Editing a minibinder against a DUF1993 protein

The target is a DUF1993 domain-containing protein from Pseudomonadota: MFPLIRQVQVAADFAKSVSARLVGIEVPVYEDNEQTFADLQARISKTLLFIESLAPKQFEGSGTREIVLRPGTPKEKKLLGHNYLTNYGLPQFFFHVTTAYAILRPNGLGVGKGDFMGTF

The starting binder, our first working design: DLRSILRDPGFRELKRLAKYDAEELGDPHAQHFLRKIREFEELLRAGIATEHDQVQFIVETLRALRAAAS

The predicted pose of the binder on its target:
Amino acid sequence: MFPLIRQVQVAADFAKSVSARLVGIEVPVYEDNEQTFADLQARISKTLLFIESLAPKQFEGSGTREIVLRPGTPKEKKLLGHNYLTNYGLPQFFFHVTTAYAILRPNGLGVGKGDFMGTF
Amino acid sequence: DLRSILRDPGFRELKRLAKYDAEELGDPHAQHFLRKIREFEELLRAGIATEHDQVQFIVETLRALRAAAS
């Protein structure tokens, strides 16, 4: 079972990697070192700043760009950007966001914000 | 498969819970997430959104998650 921290980390990482790969740049690496709500807030904000720094024009042609996952390994996979985004990146992102919401929902937690990081 | 997510029991249960929280409890974060859930369903069904439009959906959804975690 993934705790809230992990759901947020993975959701943000999908948002980051999808955006970087679609515009054809190297995916930035963020350390997985969050421990508090404030840390998770900061990670989301940093991820948003990165994605929002990409101009809409950079996404032109991204649907036909070849995306290579796990390059140089036996699990290497190549897809076009359209398929990568709609069949993998977006669904994976949304799954982890909605799982994080399920953990956060008012009746689902039954605990205060100070407890959520340690009770999962 | 993209559309199999819409039929997933976990996704359907999440949507029911969000609807309850939004409509019966009046929770503003749930109201926002229910809207994002419905937008996600439309993106999957319509199939015409650009890659940039889908990234904008991701941005808006991350903002919703940040607000819910505040």

All structures and binding changes here are computational predictions, not observations.

Problem: Binder L17 rests against target R105, and S70 grazes target Q41. Any binding benefit from L17E+S70D?

Solution: None, it's a predicted liability, so the edits are dropped. E17 forms a salt bridge with target R105, but binder D21 loses its hydrogen bond to target Y101. The neighboring acids may compete for the arginine.

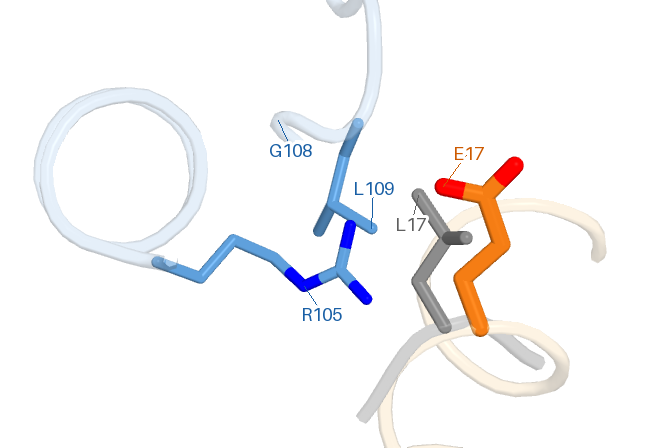
L17E near target R105, with the old side chain gray, the new one orange and target residues blue. Only one of the repeated predictions is pictured each time, with dashes for its possible hydrogen bonds; a bond that most other predictions lack is treated as absent in the text.

Problem: Binder L14 contacts target T98 and A102, while K36 skims target F94. Does L14R+K36M weaken binding?

Solution: Yes, predicted binding is weaker. R14 hydrogen-bonds to target T98, perhaps too little to repay partly burying a charge. The working design stays.

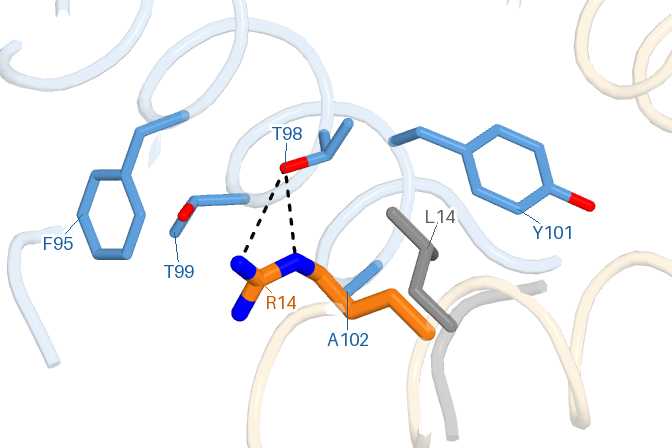
L14R beside target T98, T99 and A102.

Problem: Binder A18 brushes target Y101, E51 meets target L22, G63, H82 and L85, and R66 meets target Q41, I44 and S45. Would A18I+E51R+R66H leave binding unaffected?

Solution: No, it is expected to drop. I18 gains contact with target Y101, but hydrogen bonds to target H82, Q41 and Y101 disappear, which may outweigh that. Nothing is kept.

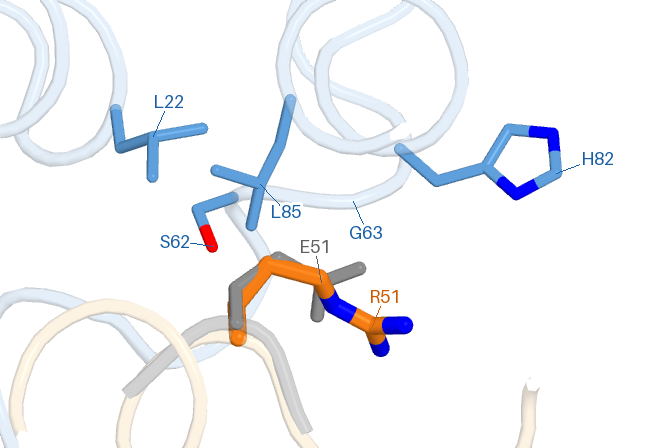
E51R near target L22, H82 and L85.

Problem: Binder E51 hydrogen-bonds to target H82, and V59 touches target L48 and I51. Any benefit from E51K+V59M?

Solution: None, the pair is a computed setback and is discarded. K51 keeps the hydrogen bond but leaves target L22, while M59 adds target E52. These contacts reveal no clear cause.

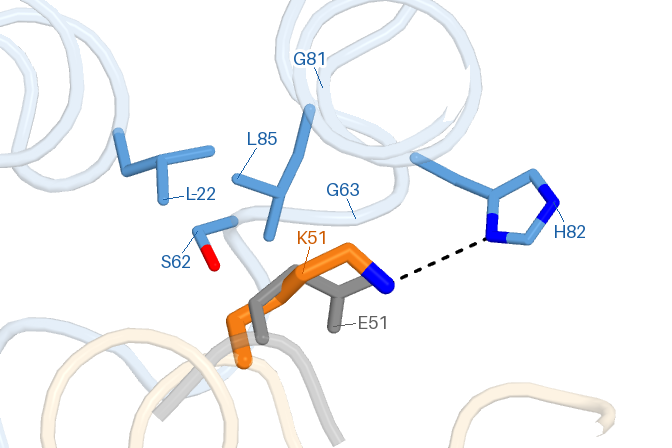
E51K near target L22, G63 and H82.

Problem: Binder K36 skims target F94, and T61 nestles among target F93, F94 and V97. Does K36F+T61E make a weaker binder?

Solution: Yes, by prediction, so neither edit stays. F36 finds no lasting partner, and E61 retains only target F93. A carboxylate probably suits this nonpolar patch poorly.

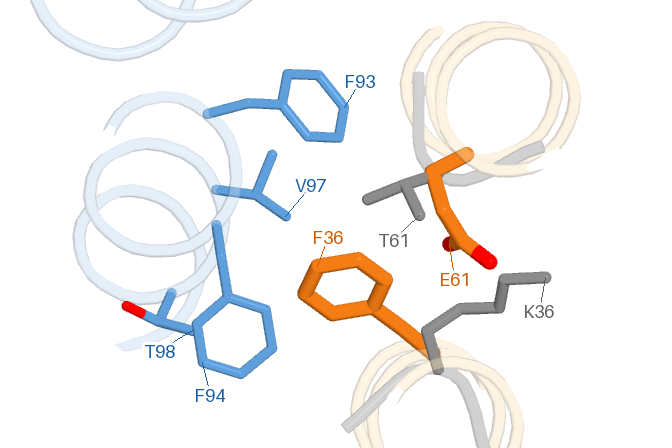
T61E+K36F with target F93, F94 and V97.

Problem: Binder D21 bonds to target Y101 and R105, while I58 and L62 together cover target A15, I44, L48, L90 and F93. Is binding unaffected by D21V+I58D+L62N?

Solution: No, predicted binding falls sharply, and no reliable arrangement emerges. Polar groups in a hydrophobic groove are a likely cause, though losing D21 may contribute. The edits are dropped.

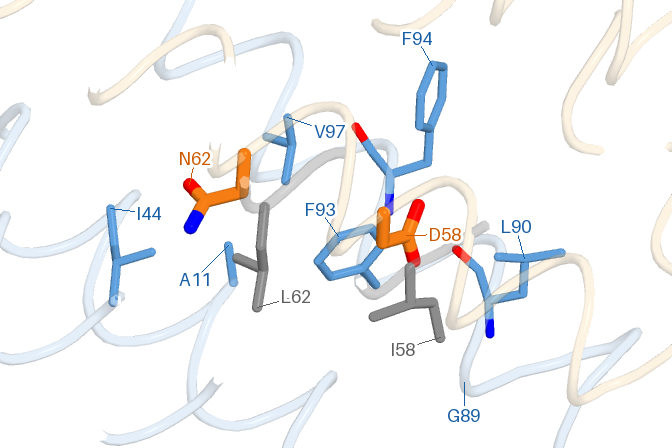
L62N+I58D laid onto the earlier pose, near target I44, L90 and F93.

Problem: Binder I5 touches target P91, and R66 lies along target Q41, I44 and S45. Any benefit from I5V+R66S?

Solution: No predicted benefit, no harm, so the working design stands. S66 keeps contact with target I44 and the backbone hydrogen bond to target Q41, suggesting the long arginine is dispensable.

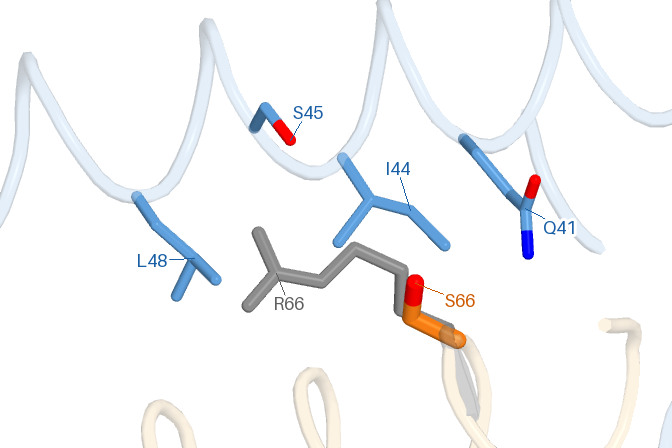
R66S beside target Q41, I44 and S45.

Problem: Binder L2 meets target T86, N87 and P91, and T61 meets target F93, F94 and V97. Does L2A+T61E weaken binding?

Solution: Yes, modelled binding declines, and the pair is set aside. A2 only grazes target T86, and E61 again keeps just target F93. Suspicion of the glutamate grows, although it is never tested alone.

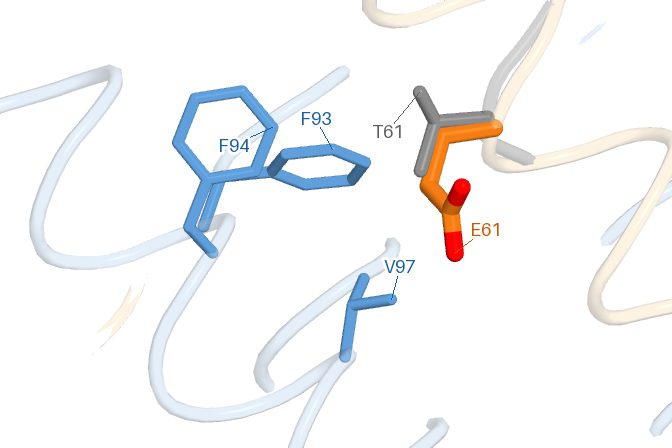
T61E against target F93, F94 and V97.

Problem: Binder F40 and F57 both contact target L90 and F94, and A69 touches target F37. Would F40G+F57Q+A69P leave binding unaffected?

Solution: Yes, essentially, in the prediction. Those contacts fade, but binder I5 and F11 reach target F95, possibly compensating. The working design is unchanged.

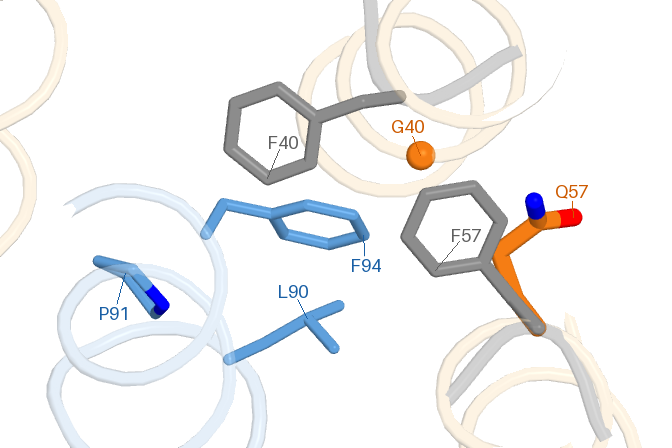
F40G+F57Q near target L90, P91 and F94.

Problem: Binder H52 leans on target P56 and F59, and R66 hydrogen-bonds to target S45. Any benefit from H52L+R66M?

Solution: Neither benefit nor harm is predicted, and neither edit is kept. L52 holds the same partners, and M66 loses that bond but still lines target Q41 and I44. Similar packing apparently suffices.

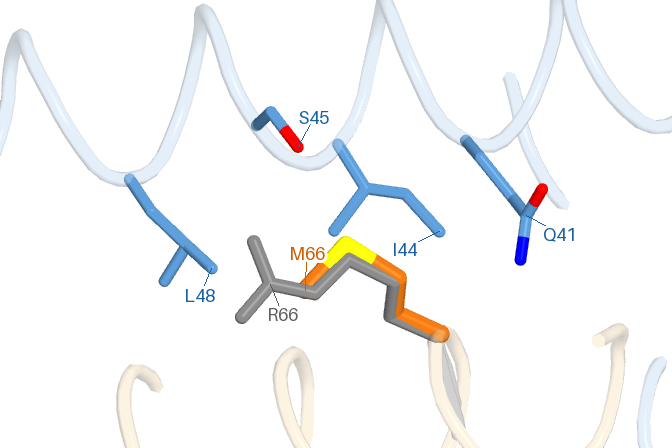
R66M beside target Q41, I44 and S45.

Problem: Binder A30 and K36 lightly brush target Y101 and F94 respectively, while F40 covers target L90, P91 and F94. Does A30M+K36M+F40I make a weaker binder?

Solution: No, a predicted stronger one, which becomes the working design. The binder shifts: M30 reaches target Y101 and R105, M36 meets target F94 and V97, and I40 retains target F94. Flexible methionines may cover this surface better, but no edit can be credited alone.

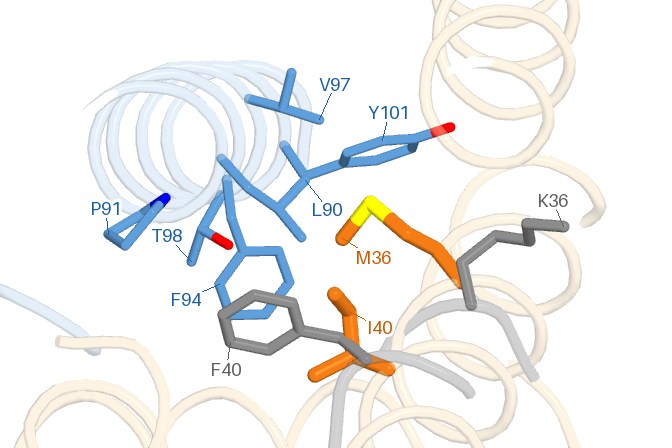
F40I+K36M near target F94 and V97.

Problem: Binder Y20 has no stable partner, M30 touches target Y101 and R105, and L62 sits among target A15, I44, L48 and F93. Is binding unaffected by Y20F+M30W+L62Y?

Solution: No, computed binding plunges, and the binder cannot be placed reliably. Larger rings at 30 or 62 may crowd the interface. The edits are discarded.

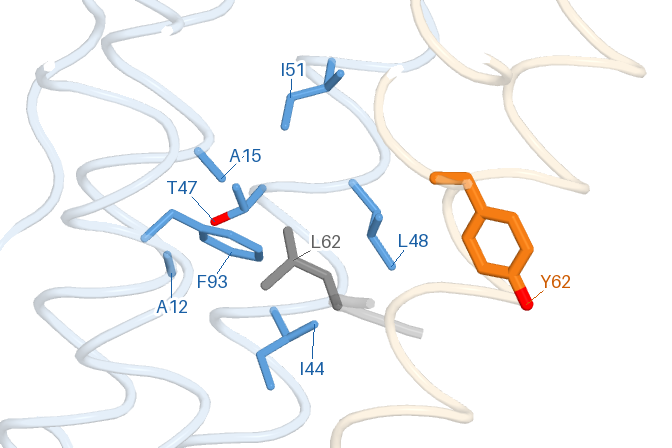
L62Y laid onto the earlier pose, among target A15, I44, L48 and F93.

Problem: Binder E13 and R16 lack steady partners, while V59 contacts target L48 and I51. Any benefit from E13W+R16H+V59W?

Solution: None, it's a large predicted liability and is dropped. W59 hydrogen-bonds to target S19 and reaches target F59, but the binder moves and its I40 leaves target F94. Tryptophan's bulk plausibly forces the move.

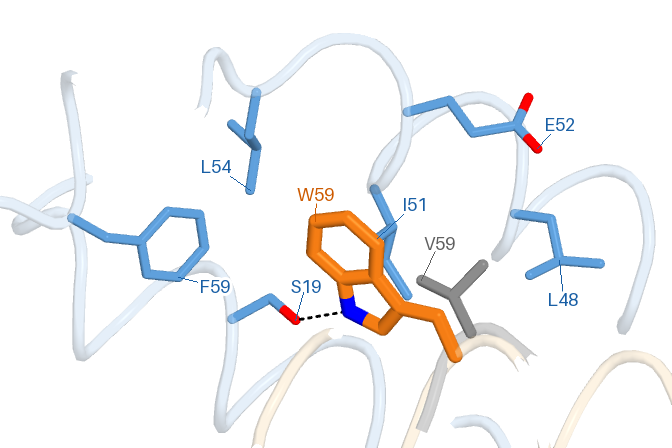
V59W near target S19, I51 and F59.

Problem: Binder loop residue D8 grazes target T119 and F120, and F11 contacts target F94, T98 and F120. Does D8N+F11L weaken binding?

Solution: No, predicted binding is far stronger, making this the working design. N8 and L11 both meet target F94. The binder resettles, its I5 reaching target T86 and L90 and its G10 backbone hydrogen-bonding to target T98. Shedding charge and bulk together may permit a closer fit.

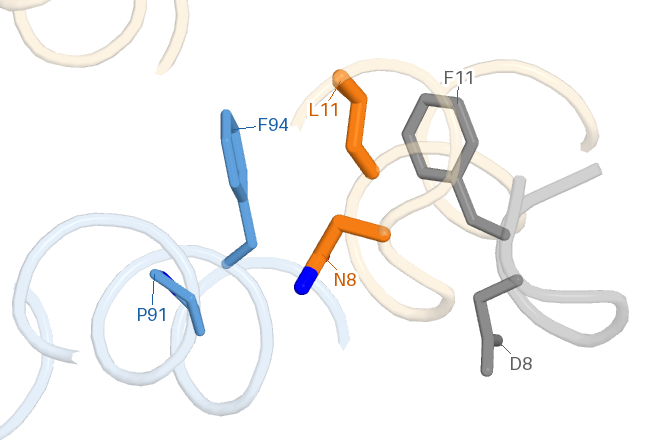
F11L+D8N near target P91 and F94, with the old binder laid onto the new pose.

Problem: Binder L11 touches target F94, and L62 fills a pocket of target A15, I44, T47, L48 and F93. Would L11F+L62V leave binding unaffected?

Solution: No, a steep drop is predicted, so neither edit stays. V62 reaches only target L48 and F93, probably underfilling the pocket. Restoring F11, which adds target T98, may also undo the previous gain.

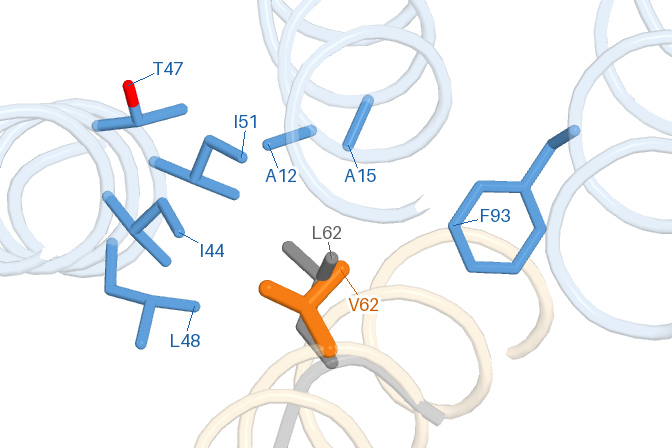
L62V among target A15, I44, L48 and F93.

Problem: Binder L25 skims target P106, E51 meets target G63 and L85, and I58 meets target A15, V18, L90 and F93. Any benefit from L25Y+E51T+I58Y?

Solution: None, modelled binding is far weaker, and the edits are dropped. T51 hydrogen-bonds to target S62 and Y58 to target L90's backbone, yet the binder shifts and loses its G10 bond. Tyrosine may be too large at 58.

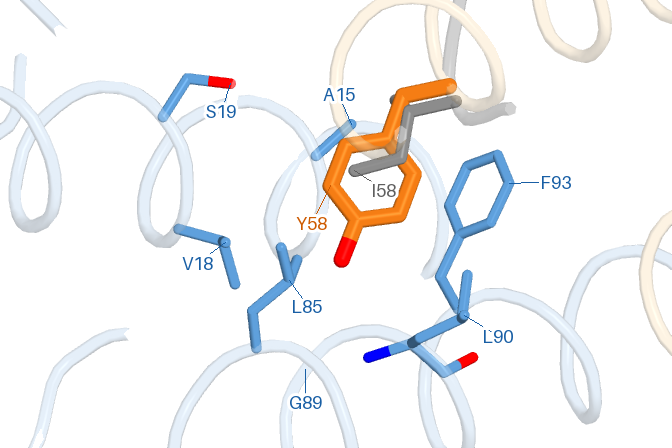
I58Y among target A15, V18, L90 and F93.

Problem: Binder R16 has no lasting contact, D21 bonds to target Y101 and R105, and R66 meets target Q41, I44 and S45. Does R16L+D21E+R66I weaken binding?

Solution: Yes, greatly, by prediction, so the working design stands. E21 merely brushes target R105, and I66 keeps only target I44. Since earlier designs tolerate serine or methionine at 66, the lost aspartate bonds seem the likelier cause, though branched isoleucine may contribute.

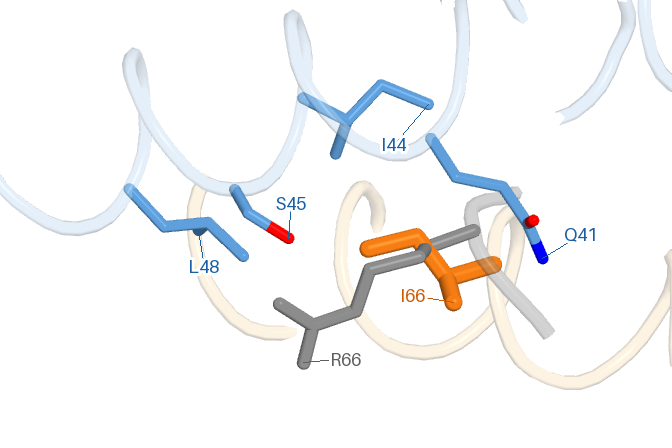
R66I beside target Q41, I44 and S45.

Problem: Binder A18 grazes target Y101, and L62 occupies the pocket between target A15, I44 and F93. Is binding unaffected by A18Q+L62F?

Solution: No, it is expected to fall a long way, and the pair is discarded. F62 leaves target A15 for A11 and A12, while binder L14 and L17 lose target Y101. The ring probably pushes the binder out of position.

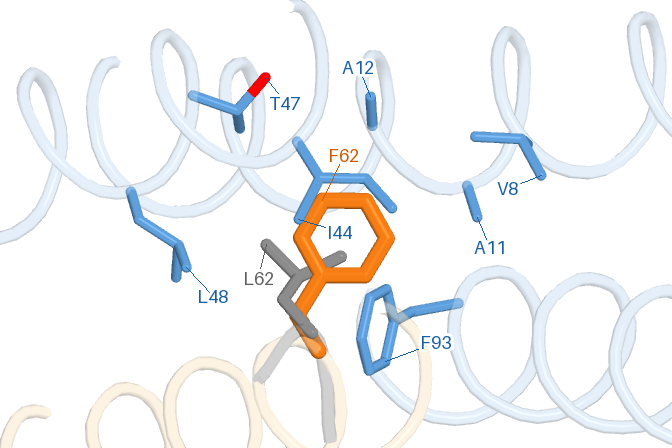
L62F among target A11, A12, I44 and F93.

The best design carries D8N+F11L+A30M+K36M+F40I and is predicted to bind far better than the start: DLRSILRNPGLRELKRLAKYDAEELGDPHMQHFLRMIREIEELLRAGIATEHDQVQFIVETLRALRAAAS

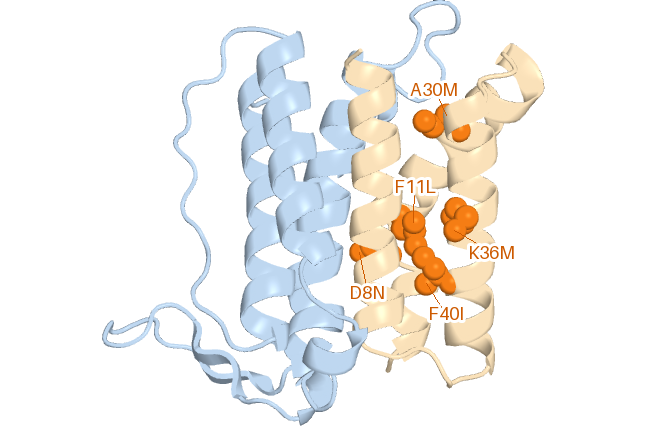
The final complex, with the target pale blue, the binder pale orange and changed side chains as orange spheres.

The predictions favor medium-sized aliphatic side chains at binder I58, V59 and L62 on the fourth helix, facing target A15, L48 and F93, with uncharged T61 alongside. On the second helix, they favor the short acid D21 against target Y101 and R105. The gains come as groups: neutral N8 with smaller L11 beside target F94, and nonpolar M30, M36 and I40 on the third helix. Binder positions 52 and 66 tolerate some variety.

Although every design combines edits, the predictions argue against acids at binder 58 or 61, large rings at 58, 59 or 62, and a smaller or polar residue at 62. New hydrogen bonds seem not to compensate when bulk displaces the binder.